The binder covers a patch of the target built from two helical stretches and the loops beside them. The patch mixes greasy side chains, exposed backbone and a few charged residues, with a glycine-rich loop along one edge. The target is a DUF523 domain-containing protein from Methanothrix, and the sequence here may be only one of its domains. The binder is a 92-residue helical minibinder. Every structure and every binding outcome below is computed, a model's reasonable guess rather than a measurement.

Target sequence: MEELDDKGDKEVTVVAHCLLNPCTRVRGLRPVEFRPAGPVVQLPCPEFLYLGAERWAVTRNQLDVPEFRRFCRSLITPFADLLEMLARRGARLQIVGVAGSPSCGVQTTSSGYAGGRVRECEHTHVCGRGVFMEELLAELERRGVAFRADEVGSRKEGTGGDS

Starting design: MRRLTEEEAREFVERIAEVVDRSERSGKPLAGDGKGADAAEVEAAATDLSERLPDERYRRKFRQLYLRLDPDDQGYLLDLARELSKAEEAAQ

Predicted structure:
């Protein structure tokens, strides 16, 4: 039996929910197209599950509370189990988040708005990581599970409020 | 601590929605220039109120409204939590 995996069969894309299911995104946000080439693990959408479909755009500072972090950890545990088992079987994990997302950003997130009347300049994209992604990546690191992480999406939103 | 019926949950969510709506229409918090409540107490009250809701659908609606409340209005949640506790004591 000499049939061995090639590199494509062993790479697993771990994708933020809304990149494959745009029905979970906040109304009015631009779609982000993403088409993974191989096997996929689709993460849950923490914002959709925590806040529901009729939510407004929120910021990282609003989600950075103990209750939301506990909620994220409960969603993450079965997926971290799955990813750990896949990694032990030789899978290479590539995690893909959403640029600017307060929950699923990897290198960028959103900040400013803290409740009350929404003002246009209060939602800005900043360097940082979404709360759900922080919890997920920290858990994988705690388990010694290797991964690469990146994000996709628009880079023009929230350019620092230059008006 | 007992859970609210569906009717009680609807009325509860509508009361919070009214506070959010009035604040958004005025463009400022209803509390005006008053101080906000202690953040830890507000979070504890929000947790208690959330646990009283009959299912996750109402919990999600509550959370949506909670995150839209101006920080200076979040003390209203403490008032609601006390109101529910008082009603429970009176019913026993």

On the target, the patch comprises F48 to L51, the loop from G52 to V58, the stretch from Q62 to F71, and the loop from Y113 to V118. The starting binder meets it mostly through helix 3. There R60, R63 and Q64 hydrogen-bond to the backbone of target L49, Y50 and L51, R63 also pairs with target E67, L67 lies on target L51, and R68 lies on target W56. From helix 2, E43 reaches target P66 and E67. This design is the first running best.

## Trial 1: E11A and E43D

Carrying E11A and E43D, the binder is predicted to bind far better than the running best, and it replaces it. Position 11, in helix 1, has no steady target contact before or after. In helix 2, E43 rests on target P66 and hydrogen-bonds to the backbone of target E67. D43 keeps P66 but exchanges that hydrogen bond for a salt bridge with target R70. Pairing opposite charges plausibly helps, though E11A's share is unknown.

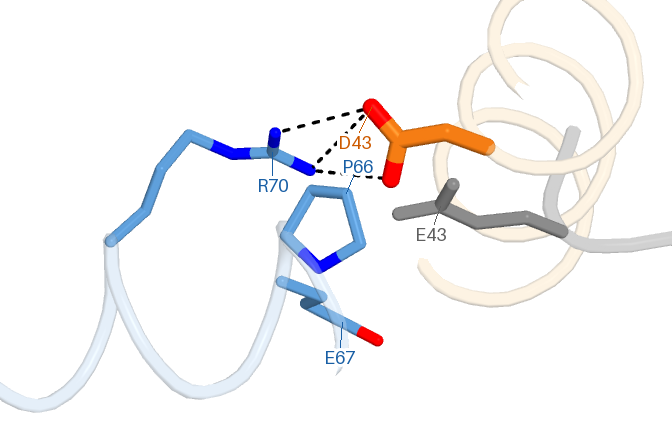
Close-up of E43D, with the old side chain in gray, the new one in orange and target residues P66, E67 and R70 in blue. These views use one predicted model apiece and draw its polar contacts as dashes; the discussion ignores those that don't recur across predictions.

## Trial 2: D70G and Y76A

Benchmarked against the running best, the D70G and Y76A variant ranks higher for predicted binding and is carried forward. D70 sits in the loop after helix 3, where it only grazes target G116. G70 makes similarly light contact with target A114, G115 and G116. Y76, in helix 4, has no steady target contact, and neither does A76. Glycine's lack of a side chain may suit this crowded loop, but the two substitutions are not separated.

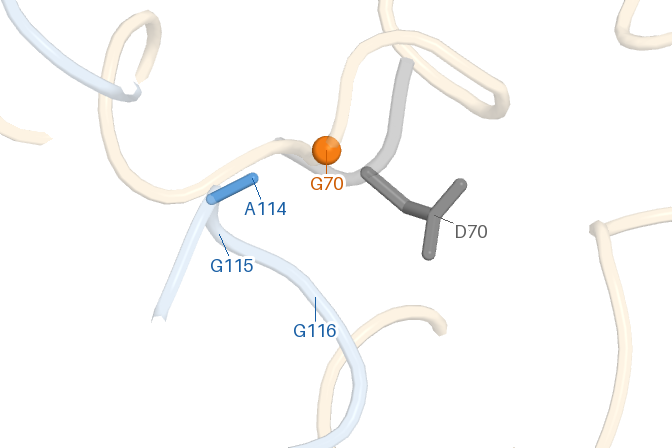
Close-up of D70G beside target residues A114, G115 and G116.

## Trial 3: R60Y and P71A

For R60Y with P71A, the model expects binding to fall, so the running best stays. R60, in helix 3, hydrogen-bonds to the backbone of target L49 and lies on target L51. Y60 spreads over target Y50, L51 and G52 but loses the hydrogen bond. P71, at helix 4, has a slight touch on target A114 that A71 gives up. Contacts made by binder E24 and L67 also disappear. The likeliest reason is that added aromatic surface does not repay the lost polar contact.

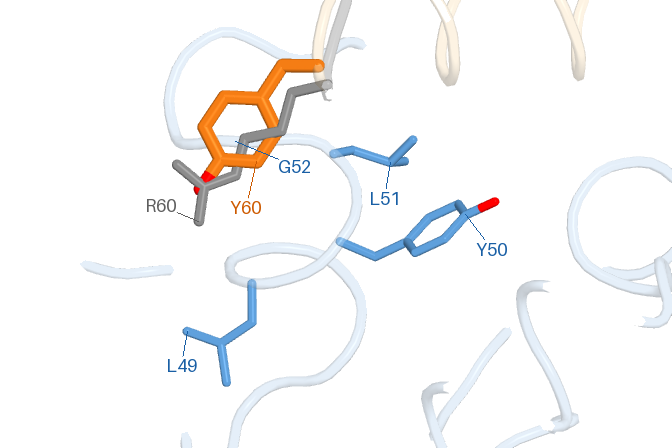
Close-up of R60Y, with target residues L49, Y50, L51 and G52.

## Trial 4: S26T and G70L

S26T and G70L, when placed in the running best, unfavorably shift predicted binding to the target, and they are not kept. S26, in the loop after helix 1, lightly touches target R117, and T26 does not. L70 settles firmly on target G115, where G70 only brushes the loop from A114 to G116. Binder Q64 also gains contact with target R55, while L67 loses its backbone hydrogen bond to target Q62. Leucine's bulk may disturb this edge, so more contact at one position need not mean a better interface.

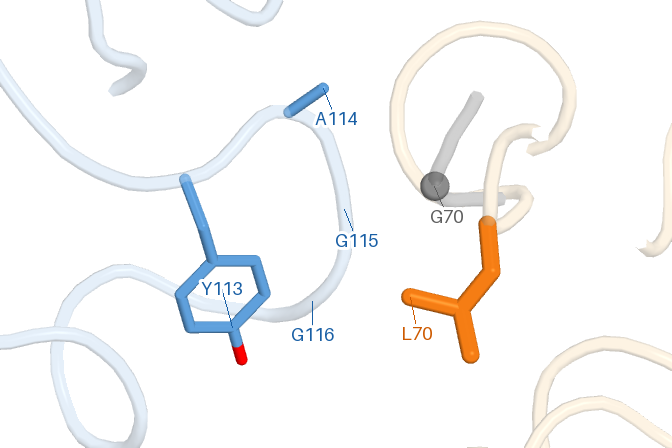
Close-up of G70L, with target residues Y113, A114, G115 and G116.

## Trial 5: E24L and K28Y

Per the predictions, E24L with K28Y appears to be neutral, and the running best is unchanged. E24, in helix 1, lies against target G116 and V118 and shares a backbone-to-backbone hydrogen bond with V118. L24 keeps only the G116 contact. K28, in the following loop, loses a faint touch on target R117 when it becomes Y28. The contacts shrink without a matching drop in predicted binding, and they do not explain why.

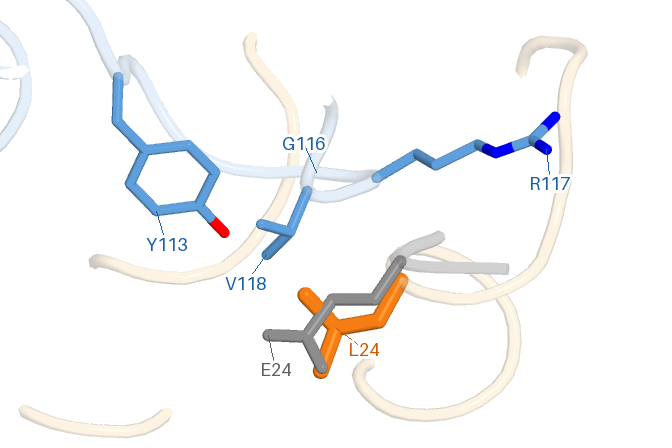
Close-up of E24L, with target residues Y113, G116, R117 and V118.

## Trial 6: R60L, Q64A and L67Y

The affinity of the R60L, Q64A and L67Y variant probably sinks far below the running best, which stays. All three positions are in helix 3. R60 and Q64 hydrogen-bond to target backbone, R60 at L49 and Q64 at L51 and E54, and both lie on L51. L67 nestles against target L51, Q62 and V65, and its backbone bonds to Q62. The model finds no reliable placement for the variant, so its new contacts cannot be read. Leucine and alanine cannot supply the two side-chain hydrogen bonds, a likely part of the loss.

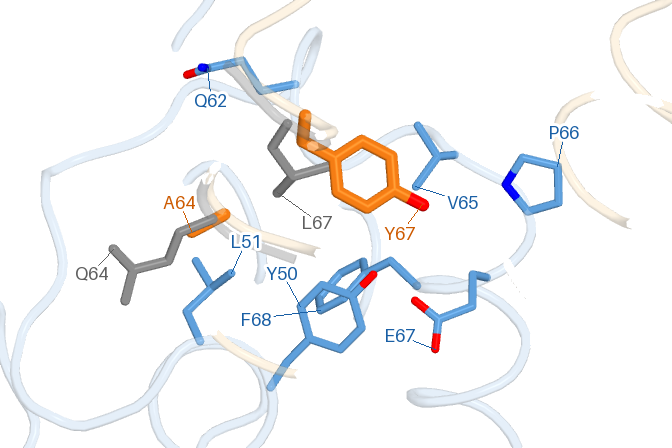
Close-up of L67Y and Q64A, laid onto the earlier design's pose, with target residues Y50, L51, Q62, V65, P66, E67 and F68.

## Trial 7: R63H and Y66I

Carrying R63H and Y66I, the binder is predicted to bind far worse than the running best, and it is set aside. R63, in helix 3, lies on target Y50, hydrogen-bonds to its backbone and forms a salt bridge with target E67. Nearby, Y66 rests on target V65. The variant's placement is too uncertain to show what replaces these contacts. Histidine is smaller than arginine and usually less charged, so a weakened pairing with E67 is a reasonable suspicion.

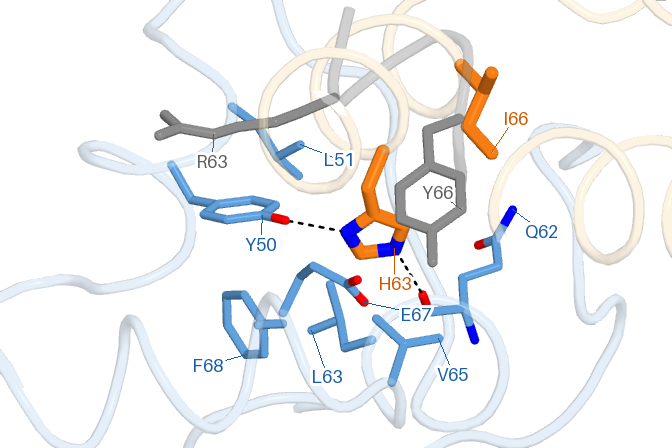
Close-up of R63H and Y66I, with target residues Y50, L51, Q62, L63, V65, E67 and F68.

## Trial 8: G27L, D43Q and Y66M

Benchmarked against the running best, the G27L, D43Q and Y66M variant ranks far lower for predicted binding and is dropped. G27's backbone hydrogen bond to target R117, in the loop after helix 1, gives way to L27 lying on that residue. Q43 touches target V65 and P66 but loses the salt bridge with target R70. M66 has no steady contact, where Y66 meets V65. Binder S50 gains a hydrogen bond to target E67. Glutamine is uncharged and cannot pair with R70 as aspartate does, which may contribute.

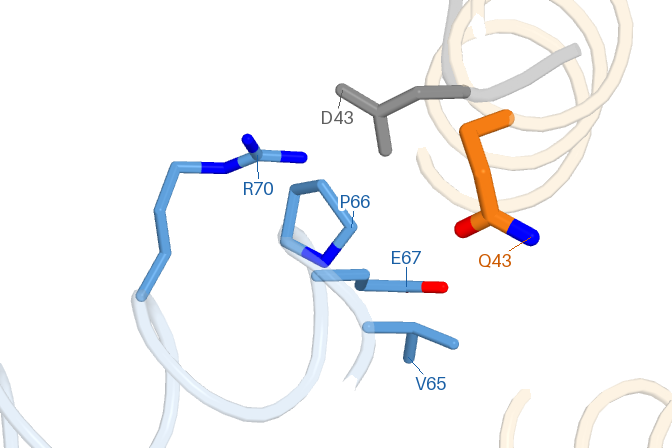
Close-up of D43Q, with target residues V65, P66, E67 and R70.

## Trial 9: E24R and Q64F

For E24R with Q64F, the model expects binding to fall by a wide margin, so the running best holds its place. E24 brings its contacts with target G116 and V118. Q64 brings its hydrogen bonds to the backbone of target L51 and E54, along with its contact on L51. The variant has no trustworthy pose from which to read new contacts. Phenylalanine cannot make Q64's side-chain hydrogen bonds, a plausible cost, but this pair alone cannot divide the blame.

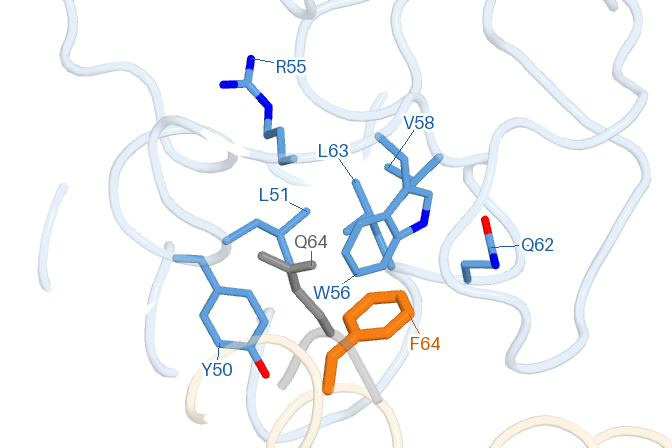
Close-up of Q64F, with target residues Y50, L51, R55, W56, V58, Q62 and L63.

## Trial 10: D43E and T47A

D43E and T47A, when placed in the running best, shift predicted binding to the target strongly and unfavorably, and neither is kept. Both positions are in helix 2. E43 still rests on target P66 but lacks D43's salt bridge with target R70. T47 hydrogen-bonds to R70, while A47 only grazes it. S50 gains a hydrogen bond to target E67, but contacts from binder E24 and Y66 are lost. Two polar links to R70 vanish together, which probably matters.

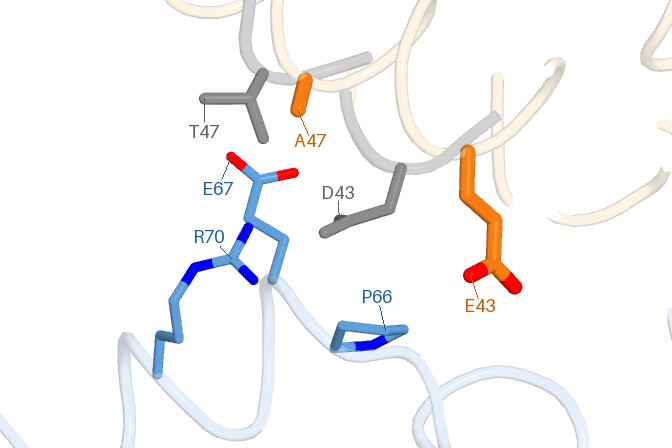
Close-up of D43E and T47A, with target residues P66, E67 and R70.

## Trial 11: Y66D, L67R and R68N

Per the predictions, Y66D, L67R and R68N together appear to compromise binding severely, and the running best stays. These helix 3 neighbors start with distinct roles. Y66 lies on target V65, L67 on target L51, Q62 and V65, and R68 on target W56, with a backbone-to-backbone hydrogen bond to G116. No clear pose emerges for the variant. Placing charge at 66 and 67, where the partners include greasy residues, is one likely problem.

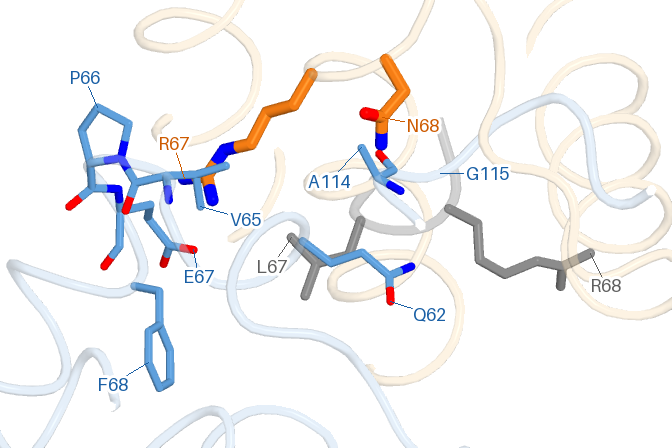
Close-up of L67R and R68N, laid onto the earlier design's pose, with target residues Q62, V65, P66, E67, F68, A114 and G115.

## Trial 12: S23R, G27A and Y66P

The affinity of the S23R, G27A and Y66P variant probably sinks far below the running best, which is retained. S23, in helix 1, lightly touches target G116 and R117. G27 offers its backbone hydrogen bond to R117, and Y66 rests on target V65. The model cannot place the variant clearly. Proline tends to break helices, so at position 66, within helix 3, it may upset the neighbors that hold the target.

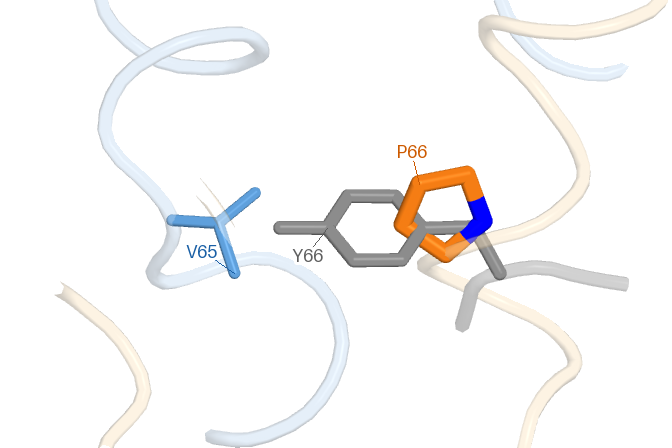
Close-up of Y66P, with target residue V65.

## Trial 13: E24R, Q64A and G70S

Carrying E24R, Q64A and G70S, the binder is predicted to bind far worse than the running best, and it is not adopted. The starting contacts are E24's with target G116 and V118, Q64's with the backbone of target L51 and E54, and G70's light ones with A114 to G116. The modelled pose is too unsure to show their replacements. Alanine removes Q64's hydrogen-bonding side chain, which may be part of the cause.

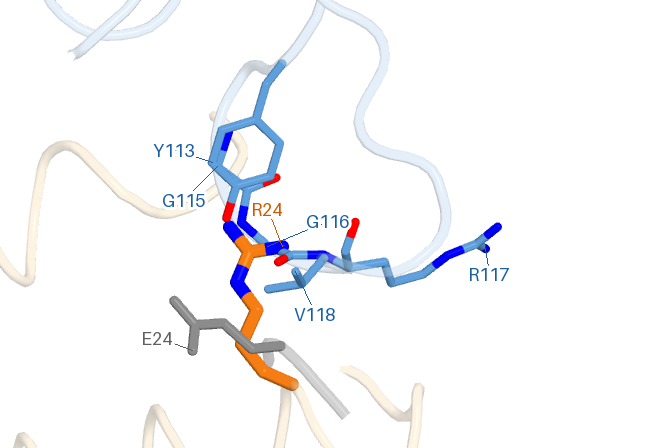
Close-up of E24R, laid onto the earlier design's pose, with target residues Y113, G115, G116, R117 and V118.

## Trial 14: E24R, S50L and Y66R

Benchmarked against the running best, the E24R, S50L and Y66R variant ranks higher for predicted binding and becomes the new running best. R24 keeps contact with target G116 but loses V118. In helix 2, S50 has no steady contact, whereas L50 lies against target E67. R66 still rests on target V65, as Y66 does. Binder R63 gains contact with target F71, and L67 loses V65. These mixed changes do not clearly explain the gain, and no single substitution can claim it.

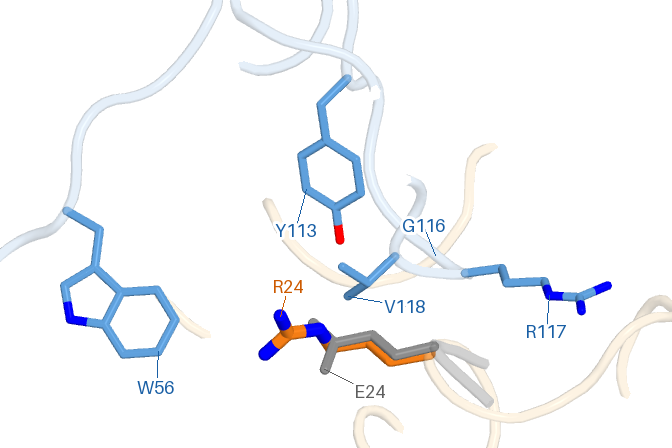
Close-up of E24R, with target residues W56, Y113, G116, R117 and V118.

## Trial 15: D43Y, R60K and Q64F

For D43Y, R60K and Q64F, the model expects binding to fall steeply, and the running best stands. D43 holds target P66 and R70, R60 holds L49 and L51, and Q64 holds L51 and E54. No dependable pose shows what the new residues do. Tyrosine lacks the negative charge that pairs with R70, and phenylalanine lacks Q64's hydrogen bonds. Either loss could contribute.

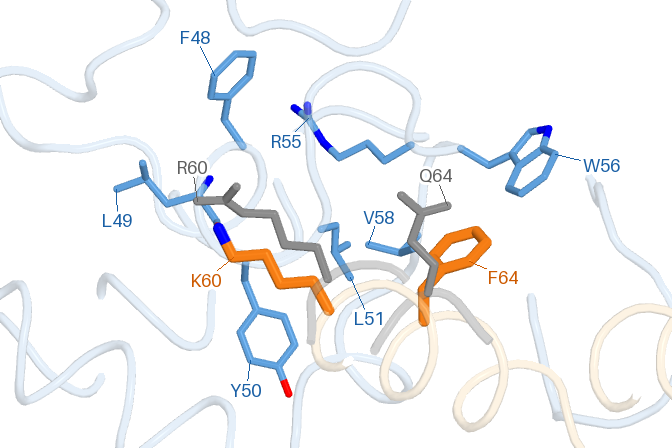
Close-up of Q64F and R60K, with target residues F48, L49, Y50, L51, R55, W56 and V58.

## The overall best

The variant from trial 14 is the overall best, predicted to bind far better than the starting design. It carries E11A, E24R, E43D, S50L, Y66R, D70G and Y76A.

Final design: MRRLTEEEARAFVERIAEVVDRSRRSGKPLAGDGKGADAAEVDAAATDLLERLPDERYRRKFRQLRLRLGPDDQGALLDLARELSKAEEAAQ

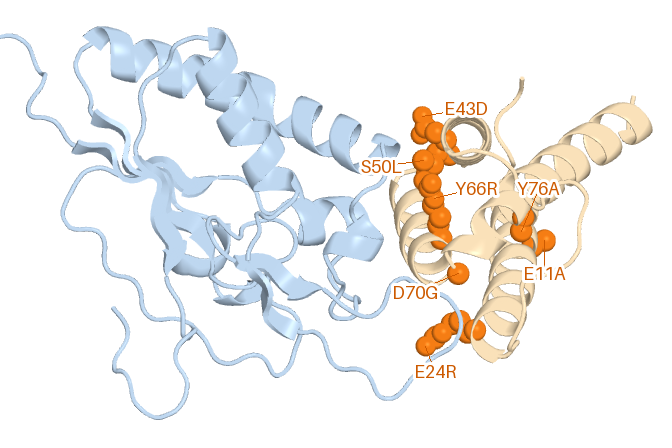
The whole final complex, with the target in pale blue, the binder in pale orange and the side chains that differ from the start as orange spheres.

## What this target wants from a binder

The predictions favor a helix 3 that keeps R60, R63 and Q64, whose side chains hydrogen-bond to the target's exposed backbone at L49, Y50, L51 and E54. R63 also pairs with target E67. Every replacement tried at these positions ranks lower, though always alongside other substitutions. Position 64 draws the most suspicion: alanine and phenylalanine each fail twice, while E24R, present in two of those failures, also appears in the overall best.

Position 43 favors a short acid. Aspartate pairs with target R70, and glutamate, glutamine and tyrosine all sit in lower-ranked variants. T47 supports the same arginine and is worth keeping. Position 67 favors leucine against target L51 and Q62, and R68 is best left on W56.

Position 66 is less simple. Isoleucine, methionine, aspartate and proline all appear in failures, yet arginine appears in the overall best. Position 24 tolerates change, and L50 is promising but untested alone.

Near the target's glycine-rich loop, the predictions favor glycine at binder positions 27 and 70 and caution against adding bulk. Above all, avoid trading the polar contacts of helix 3 for greasy or aromatic surface.